Interviewer: The target is a response regulator from Sphingomonas piscis: MHALIIEDDWLIADLIQGGLSDLGYTSFDVARNEDEAVSLAEERCPELITADGRLTDGSGVGAVRSICENRQIPVVFITGDQTPIVKIVPDAIIVDKPFRTDDLKEAVGVALTKRITFRRLHGE

The starting minibinder is: QSEFEKELKELIEKHKKNGTDPDEFWREFWKIIRKYQKKMMKKVRKAGGKHRKKAEKKARKEFRRALRKALDEYDYYEYELRAKRRKLLQ

Structure prediction before any mutation:
Amino acid sequence: MHALIIEDDWLIADLIQGGLSDLGYTSFDVARNEDEAVSLAEERCPELITADGRLTDGSGVGAVRSICENRQIPVVFITGDQTPIVKIVPDAIIVDKPFRTDDLKEAVGVALTKRITFRRLHGE
Amino acid sequence: QSEFEKELKELIEKHKKNGTDPDEFWREFWKIIRKYQKKMMKKVRKAGGKHRKKAEKKARKEFRRALRKALDEYDYYEYELRAKRRKLLQ
């Protein structure tokens, strides 16, 4: 199973990768910005995405929206601030930073059974 | 054995001794990770030119090894607790 980790802090990305390895993910891409995330997902479609809502350069929510535009991929958001995520994805599966690896594993289980929707920001 | 590995081992031993408080364990775990991240960033910045990339690669490899080892020890401890609990409930 292949996962895409959208996280610009490599220490946090390694922690996430460890937790996902325990769930049977054996292949990983790590993206540090929105453009990299989209490009890597086009090269190899992931079976799971984990995404920080905030990136130093770009938006994790924006990256997920672009990647999932035509594909139904399970998503877990891992963030210190859920506010910008829930505005766009009200049914988001969210793990708050700092997190327990058990909480990450549980969130992935929920994400595998759910579809998320993106709220439109235009035409309010 | 790095200082990072030593601190993680000490945290796991404290957790074993005091029983399971996941909130306290993960709060302390994240403090150790952040401390190590700051130390590594300082070392990488101090290295210049060609040495910077090599220092970063080495530091990340050492971090991954230490992190994997610590999480495996934590997971093994949690597994043993669950096994003991199942045995007592039989």
């Amino acid at each position: 199973m292949h996962a895409l980790i959208i996280e610009d802090d490599w220490l946090i990305a390694d922690l996430i990768q460890g937790g996902l390895s325990d769930l049977g993910y054996t292949s990983f891409d790590v993206a540090r910005n929105e453009d990299e995330a989209v490009s890597l997902a086009e090269e190899r479609c992931p079976e799971l995405i984990t995404a920080d809502g905030r990136l130093t350069d770009g938006s994790g929510v924006g990256a997920v929206r672009s990647i999932c535009e035509n594909r139904q991929i399970p998503v877990v958001f891992i963030t210190g601030d859920q506010t910008p995520i829930v505005k766009i994805v009200p049914d988001a599966i969210i793990v708050d930073k700092p997190f327990r690896t058990d909480d990450l594993k549980e969130a992935v289980g929920v994400a595998l059974t759910k579809r998320i929707t993106f709220r439109r920001l235009h035409g309010e | 054995q790095s200082e990072f590995e030593k601190e993680l081992k000490e945290l796991i031993e404290k957790h074993k001794k005091n029983g399971t408080d996941p909130d306290e364990f993960w709060r302390e775990f994240w403090k150790i990770i952040r401390k190590y991240q700051k130390k590594m960033m300082k070392k990488v910045r101090k290295a210049g030119g060609k040495h910077r990339k090599k220092a970063e690669k080495k530091a990340r490899k050492e971090f991954r090894r230490a992190l994997r080892k610590a999480l495996d020890e934590y997971d093994y401890y949690e597994y043993e607790l669950r096994a003991k609990r199942r045995k007592l409930l039989q």

Designer: All structures and binding effects here are computed predictions, not laboratory measurements.

Interviewer: The first step edits the binder with W26I and Q37K. Trp26 rests against target Arg100 and Thr101, while Gln37 hydrogen-bonds to target Asp9 and touches Leu11. What happens?

Designer: It is a predicted loss, so the starting design remains the parent. The model cannot place the variant reliably. Isoleucine may be too small to replace the tryptophan ring, but either edit could be responsible.

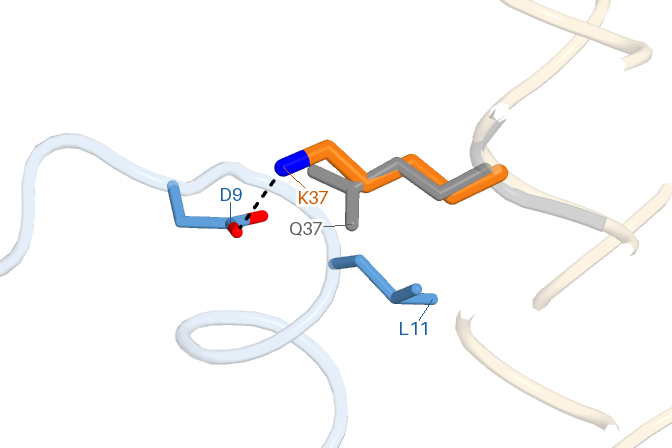
Q37K beside Asp9 and Leu11, with the old side chain gray, the new one orange and target residues blue. Each close-up shows one of several predicted models, with close polar atoms joined by dashes; the text follows the consensus of the predictions, so the two can differ.

Interviewer: What about D23E with I33V? Asp23 forms a salt bridge with target Arg100, and Ile33 touches target Leu11.

Designer: The pair scores below the parent, with no dependable placement. Both edits keep their chemical character, so side-chain length may matter at one or both sites.

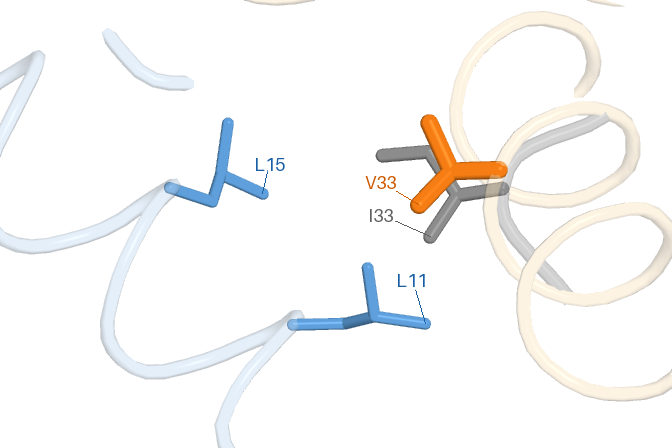
I33V overlaid on the parent's pose, near target Leu11 and Leu15.

Interviewer: Next comes Q37K with E56F. Gln37 meets target Asp9 and Leu11, while Glu56 has no lasting partner.

Designer: That is a large predicted gain, and it becomes the parent. Lys37 forms a salt bridge with target Asp9 and lies against Trp10 and Leu11, while Phe56 also meets Trp10. Binder Arg68 and Leu71 now reach target Gly18. Pairing charges and covering an exposed ring probably help, though the two contributions cannot be separated. The earlier loss now points toward W26I.

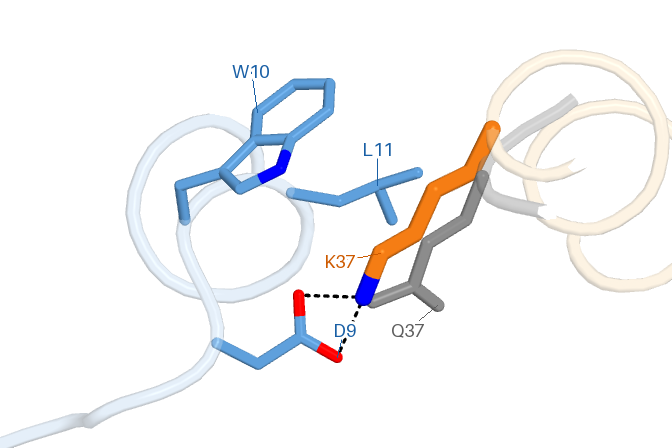
Q37K beside target Asp9, Trp10 and Leu11.

Interviewer: How do W26F and R60Y fare? Trp26 covers target Arg100 and Thr101; Arg60 touches target Trp10 and pairs with Asp14.

Designer: They score far below the parent, and the binder's position is uncertain. A smaller ring at 26, the missing charge at 60, or both could explain it.

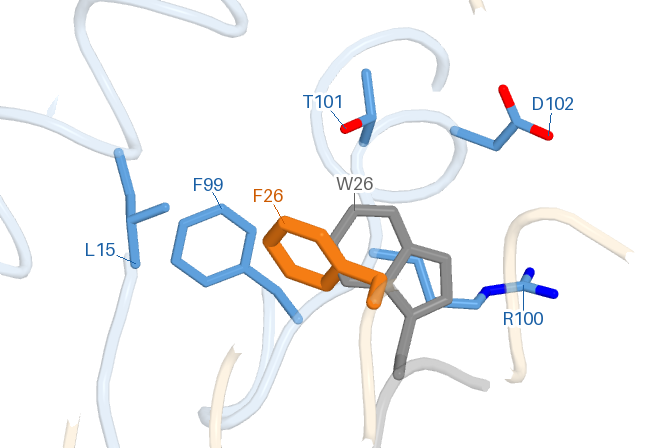
W26F among target Leu15, Phe99, Arg100, Thr101 and Asp102.

Interviewer: And D23N with R64T? Asp23 and Arg64 form salt bridges with target Arg100 and Asp14, respectively.

Designer: These are expected to hurt badly. Asn23 has no stable partner, while Thr64 hydrogen-bonds to target Asp14 and touches Leu15. The binder shifts, moving its Trp26 from target Arg100 and Thr101 to Pro98. The two charge pairs may have helped hold it in register.

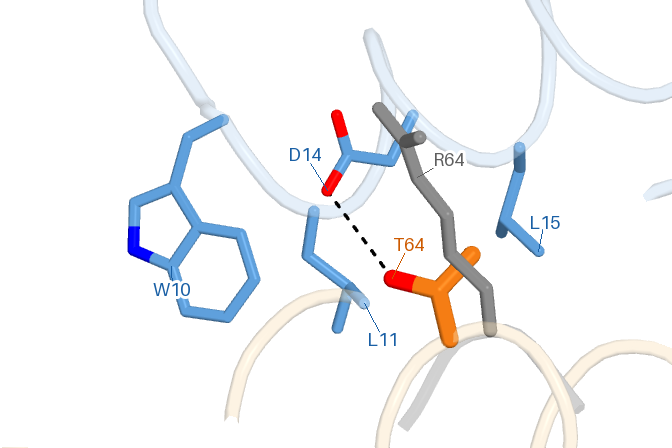
R64T near target Trp10, Leu11, Asp14 and Leu15, with the parent overlaid on the new pose.

Interviewer: Suppose R64T comes with D75R. Arg64 pairs with target Asp14; Asp75 pairs with target Lys105 but sits near the like charges of Asp22 and Asp102.

Designer: The predicted loss is large. Thr64 hydrogen-bonds to target Asp14, and Arg75 forms a salt bridge with Asp22. That new bridge apparently cannot make up for those given up with Asp14 and Lys105.

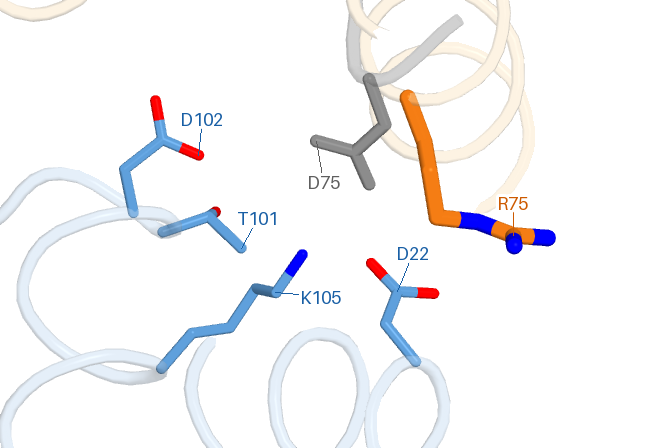
D75R among target Asp22, Thr101, Asp102 and Lys105.

Interviewer: What of R64E and L71M? Arg64 bridges to target Asp14, and Leu71 lies over target Gly18.

Designer: By the model, this variant is far less likely to bind, and it finds no trustworthy arrangement. Glutamate would face a negative aspartate, so repulsion is plausible, though Met71 may contribute.

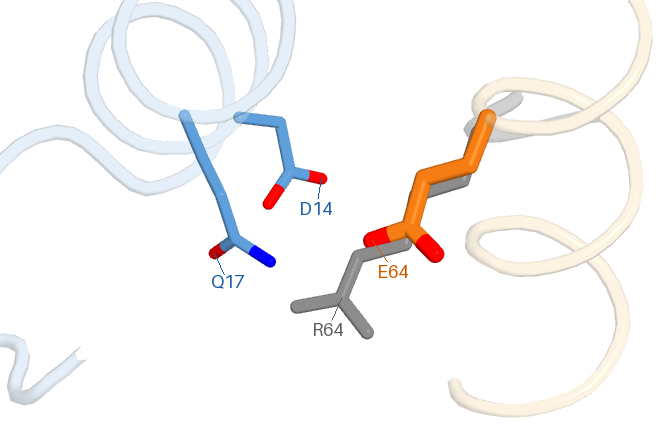
R64E near target Asp14 and Gln17.

Interviewer: The next step is M40F with D75E. Met40 touches target Trp10, and Asp75 pairs with target Lys105.

Designer: It scores well below the parent. Both contacts survive, but binder Phe63 and Arg64 fit less closely against target Asp14, and Leu71 leaves Gly18. A rigid ring at 40 might disturb the fit, although the contacts leave the cause unclear.

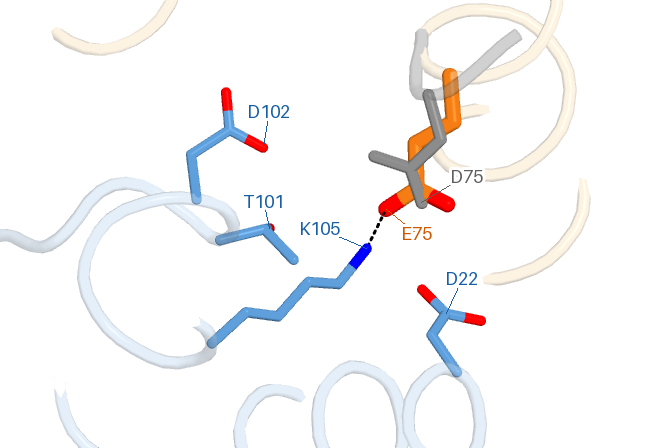
D75E among target Asp22, Thr101, Asp102 and Lys105.

Interviewer: Then R68S and R82V? Arg68 hydrogen-bonds to the backbone of target Gly18 and pairs with Asp22. Arg82 makes no regular contact.

Designer: A large predicted loss follows. Neither new residue engages the target, and binder Leu71 loses target Gly18. Serine's short reach and lack of charge are the likelier cause, though Val82 could act indirectly.

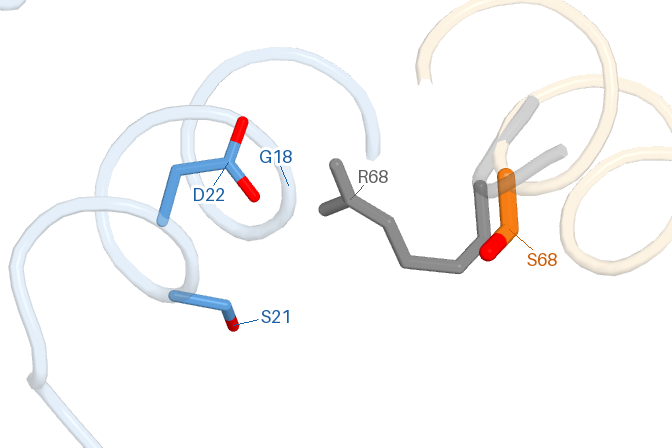
R68S near target Gly18, Ser21 and Asp22.

Interviewer: Consider W30E with I33R. Trp30 contacts target Ile12, Leu15, Pro98 and Phe99, and hydrogen-bonds to the Phe99 backbone. Ile33 touches target Leu11.

Designer: They are expected to hurt severely, and no reliable complex emerges. Both put charges against a greasy patch, where shedding water is probably costly, and the tryptophan's hydrogen-bond donor is gone.

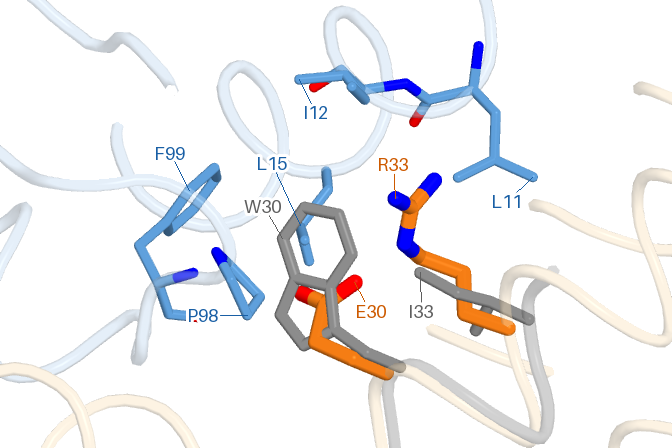
W30E and I33R overlaid on the parent's pose, near target Leu11, Ile12, Leu15, Pro98 and Phe99.

Interviewer: How about R60S and D75L? Arg60 meets target Trp10 and Asp14, while Asp75 bridges to target Lys105.

Designer: The variant falls far below the parent's score, with its placement unresolved. Removing two salt bridges and some cover for target Trp10 probably outweighs any relief from repulsion at 75.

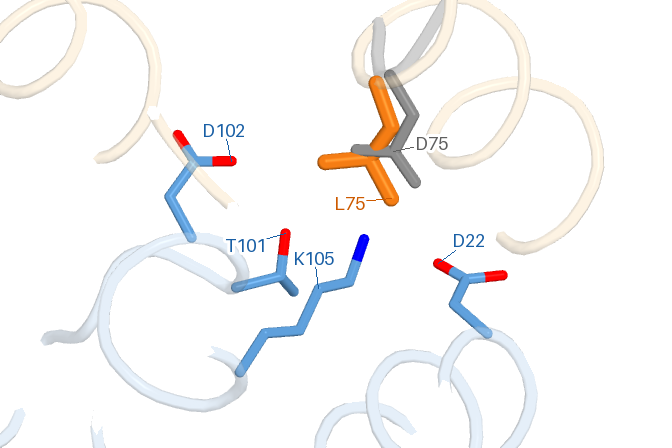
D75L overlaid on the parent's pose, near target Asp22, Asp102 and Lys105.

Interviewer: What do P22Q and W26N do? Binder Pro22 only grazes target Arg100, while Trp26 lies against it and Thr101.

Designer: They bring a large predicted loss and no convincing docking. All three replacements for Trp26 so far are smaller and accompany losses, suggesting its broad ring matters, though none comes alone.

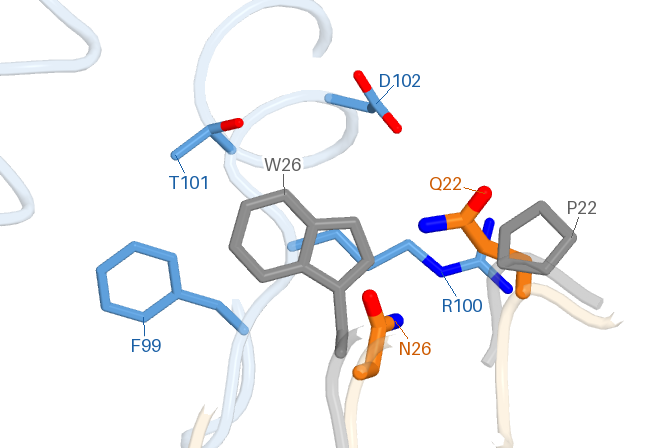
W26N and P22Q overlaid on the parent's pose, near target Phe99, Arg100, Thr101 and Asp102.

Interviewer: Now take F56L with F63V. Both phenylalanines touch target Trp10, and Phe63 also reaches Leu11 and Asp14.

Designer: Binding is much less likely, by the model. Both replacements still touch target Trp10, and Val63 keeps Leu11 but misses Asp14. Binder Arg68 and Leu71 also lose their hold on target Gly18. Smaller side chains may support the interface less well.

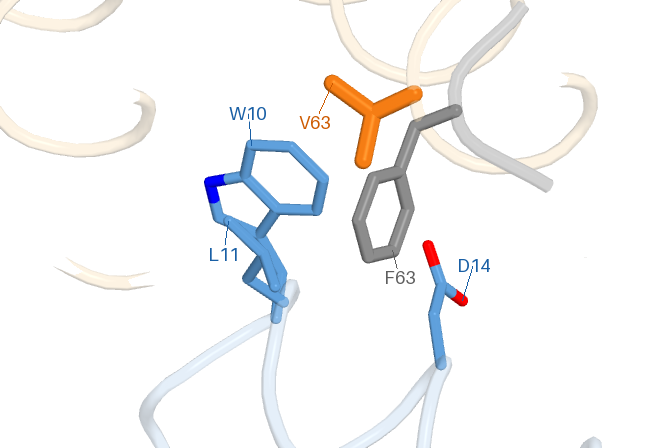
F63V beside target Trp10, Leu11 and Asp14.

Interviewer: And D23N with F63R? Asp23 pairs with target Arg100; Phe63 spans target Trp10, Leu11 and Asp14.

Designer: This scores far below the parent, and the model settles on no clear position. Arginine could in principle pair with target Asp14, but it likely suits the nonpolar neighbours poorly, and Asn23 gives up a charge pair.

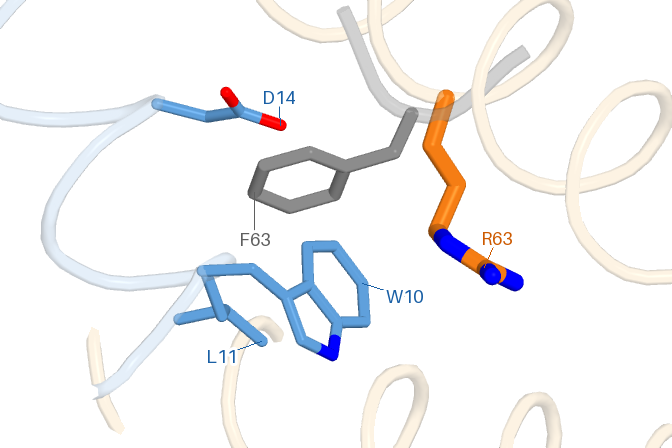
F63R overlaid on the parent's pose, near target Trp10, Leu11 and Asp14.

Interviewer: What about R64H and Y74F? Arg64 pairs with target Asp14, and Tyr74 hydrogen-bonds to target Asp102.

Designer: The predicted loss is again large, with the binding geometry in doubt. Histidine is shorter and mostly neutral, and phenylalanine lacks the hydroxyl, so both polar links probably suffer.

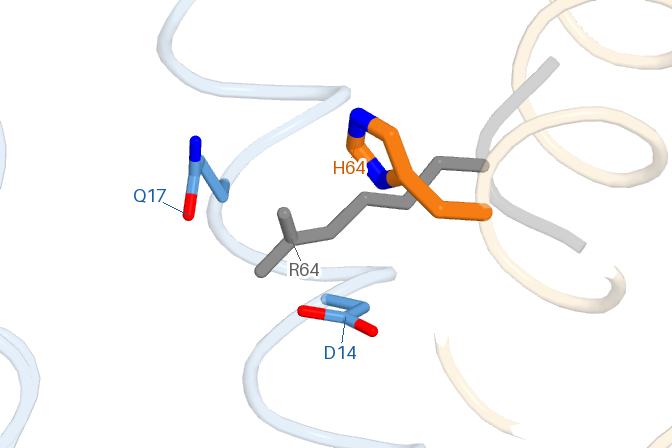
R64H near target Asp14 and Gln17.

Interviewer: Another step combines I33L and F63L. Both old residues touch target Leu11, and Phe63 also meets Trp10 and Asp14.

Designer: It is expected to hurt, though less severely. Both leucines touch target Leu11, but Leu63 reaches neither Trp10 nor Asp14. Binder Met41 picks up target Trp10, and Leu71 replaces Phe29 against target Leu15, apparently without making up for the missing ring.

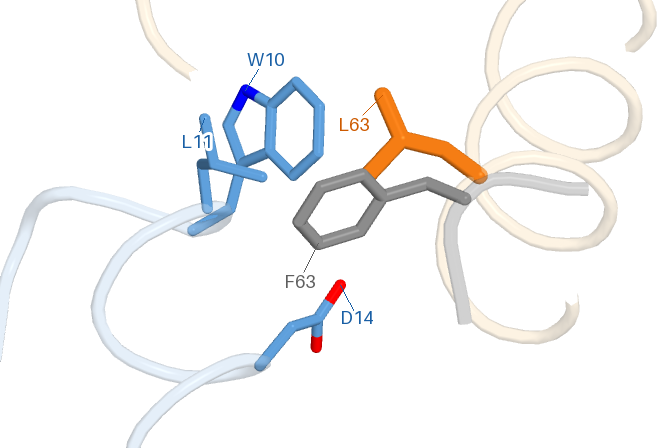
F63L beside target Trp10, Leu11 and Asp14.

Interviewer: How does F63W do with D75E? Phe63 sits against target Trp10, Leu11 and Asp14, and Asp75 pairs with target Lys105.

Designer: It scores below the parent. Glu75 keeps the bridge and the nearby like charges, while Trp63 keeps target Trp10 and Leu11 but loses Asp14. Phenylalanine's particular shape may matter more than bulk, though Glu75 could share responsibility.

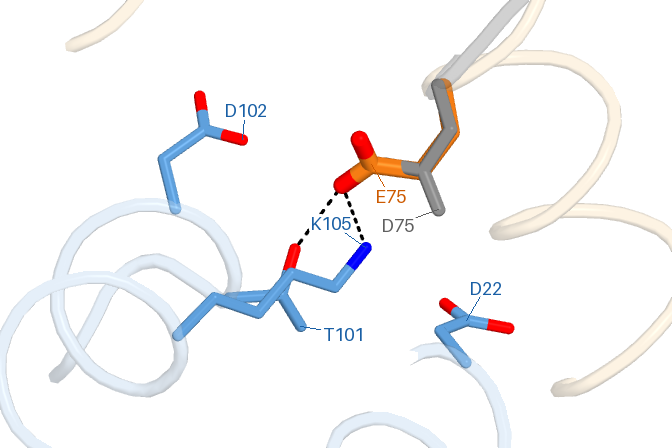
D75E among target Asp22, Thr101, Asp102 and Lys105.

Interviewer: What happens with I33M and R34F? Ile33 touches target Leu11. Arg34, paired with target Asp9 in the starting design, only brushes Pro98 in the parent.

Designer: This is a predicted gain, and both edits are kept. Met33 reaches target Leu11 and Leu15, and Phe34 covers Leu11 and Ile12. Binder Trp30 regains target Lys97, while Phe29 leaves Leu15. Fuller coverage of the nonpolar patch is the likely reason, with binder Lys37 already serving target Asp9, but neither edit can be credited alone.

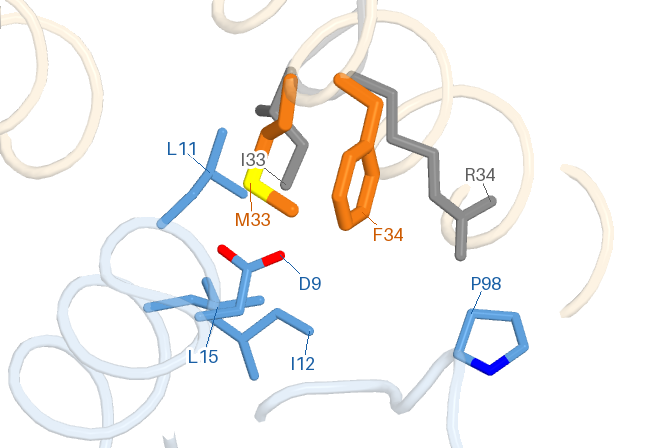
I33M and R34F among target Asp9, Leu11, Ile12, Leu15 and Pro98.

Interviewer: Which design is best overall?

Designer: The one carrying I33M, R34F, Q37K and E56F. It scores far above the start, with a confidently modelled interface: QSEFEKELKELIEKHKKNGTDPDEFWREFWKIMFKYKKKMMKKVRKAGGKHRKKAFKKARKEFRRALRKALDEYDYYEYELRAKRRKLLQ

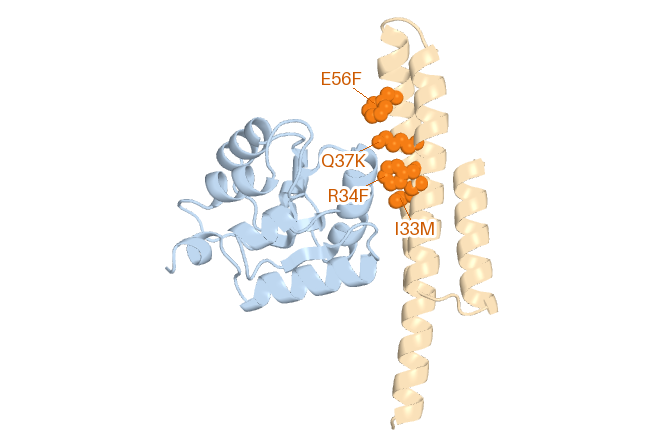
The final complex, with the target pale blue, the binder pale orange and side chains that differ from the start as orange spheres.

Interviewer: So what does this target want from a binder?

Designer: The predictions favor a nonpolar centre carried by the binder's second and third helices. Trp30, Met33, Phe34 and Leu67 cover the patch around target Leu11, Ile12 and Leu15, with Trp30 also hydrogen-bonding to the Phe99 backbone. Binder Met40, Phe56 and Phe63 surround target Trp10, and Trp26 lays a broad ring against target Arg100 and Thr101.

Around that centre, they favor matched polar partners: binder Lys37 for target Asp9, Arg60 and Arg64 for Asp14, Arg68 for Asp22 and the Gly18 backbone, Asp23 for Arg100, Tyr74 for Asp102, and Asp75 for Lys105.

They disfavor charges in the greasy centre, shrinking the aromatic residues, replacing Phe63, and neutralizing or reversing the salt bridges at the rim. Because the edits come in pairs, each single-position preference remains an inference.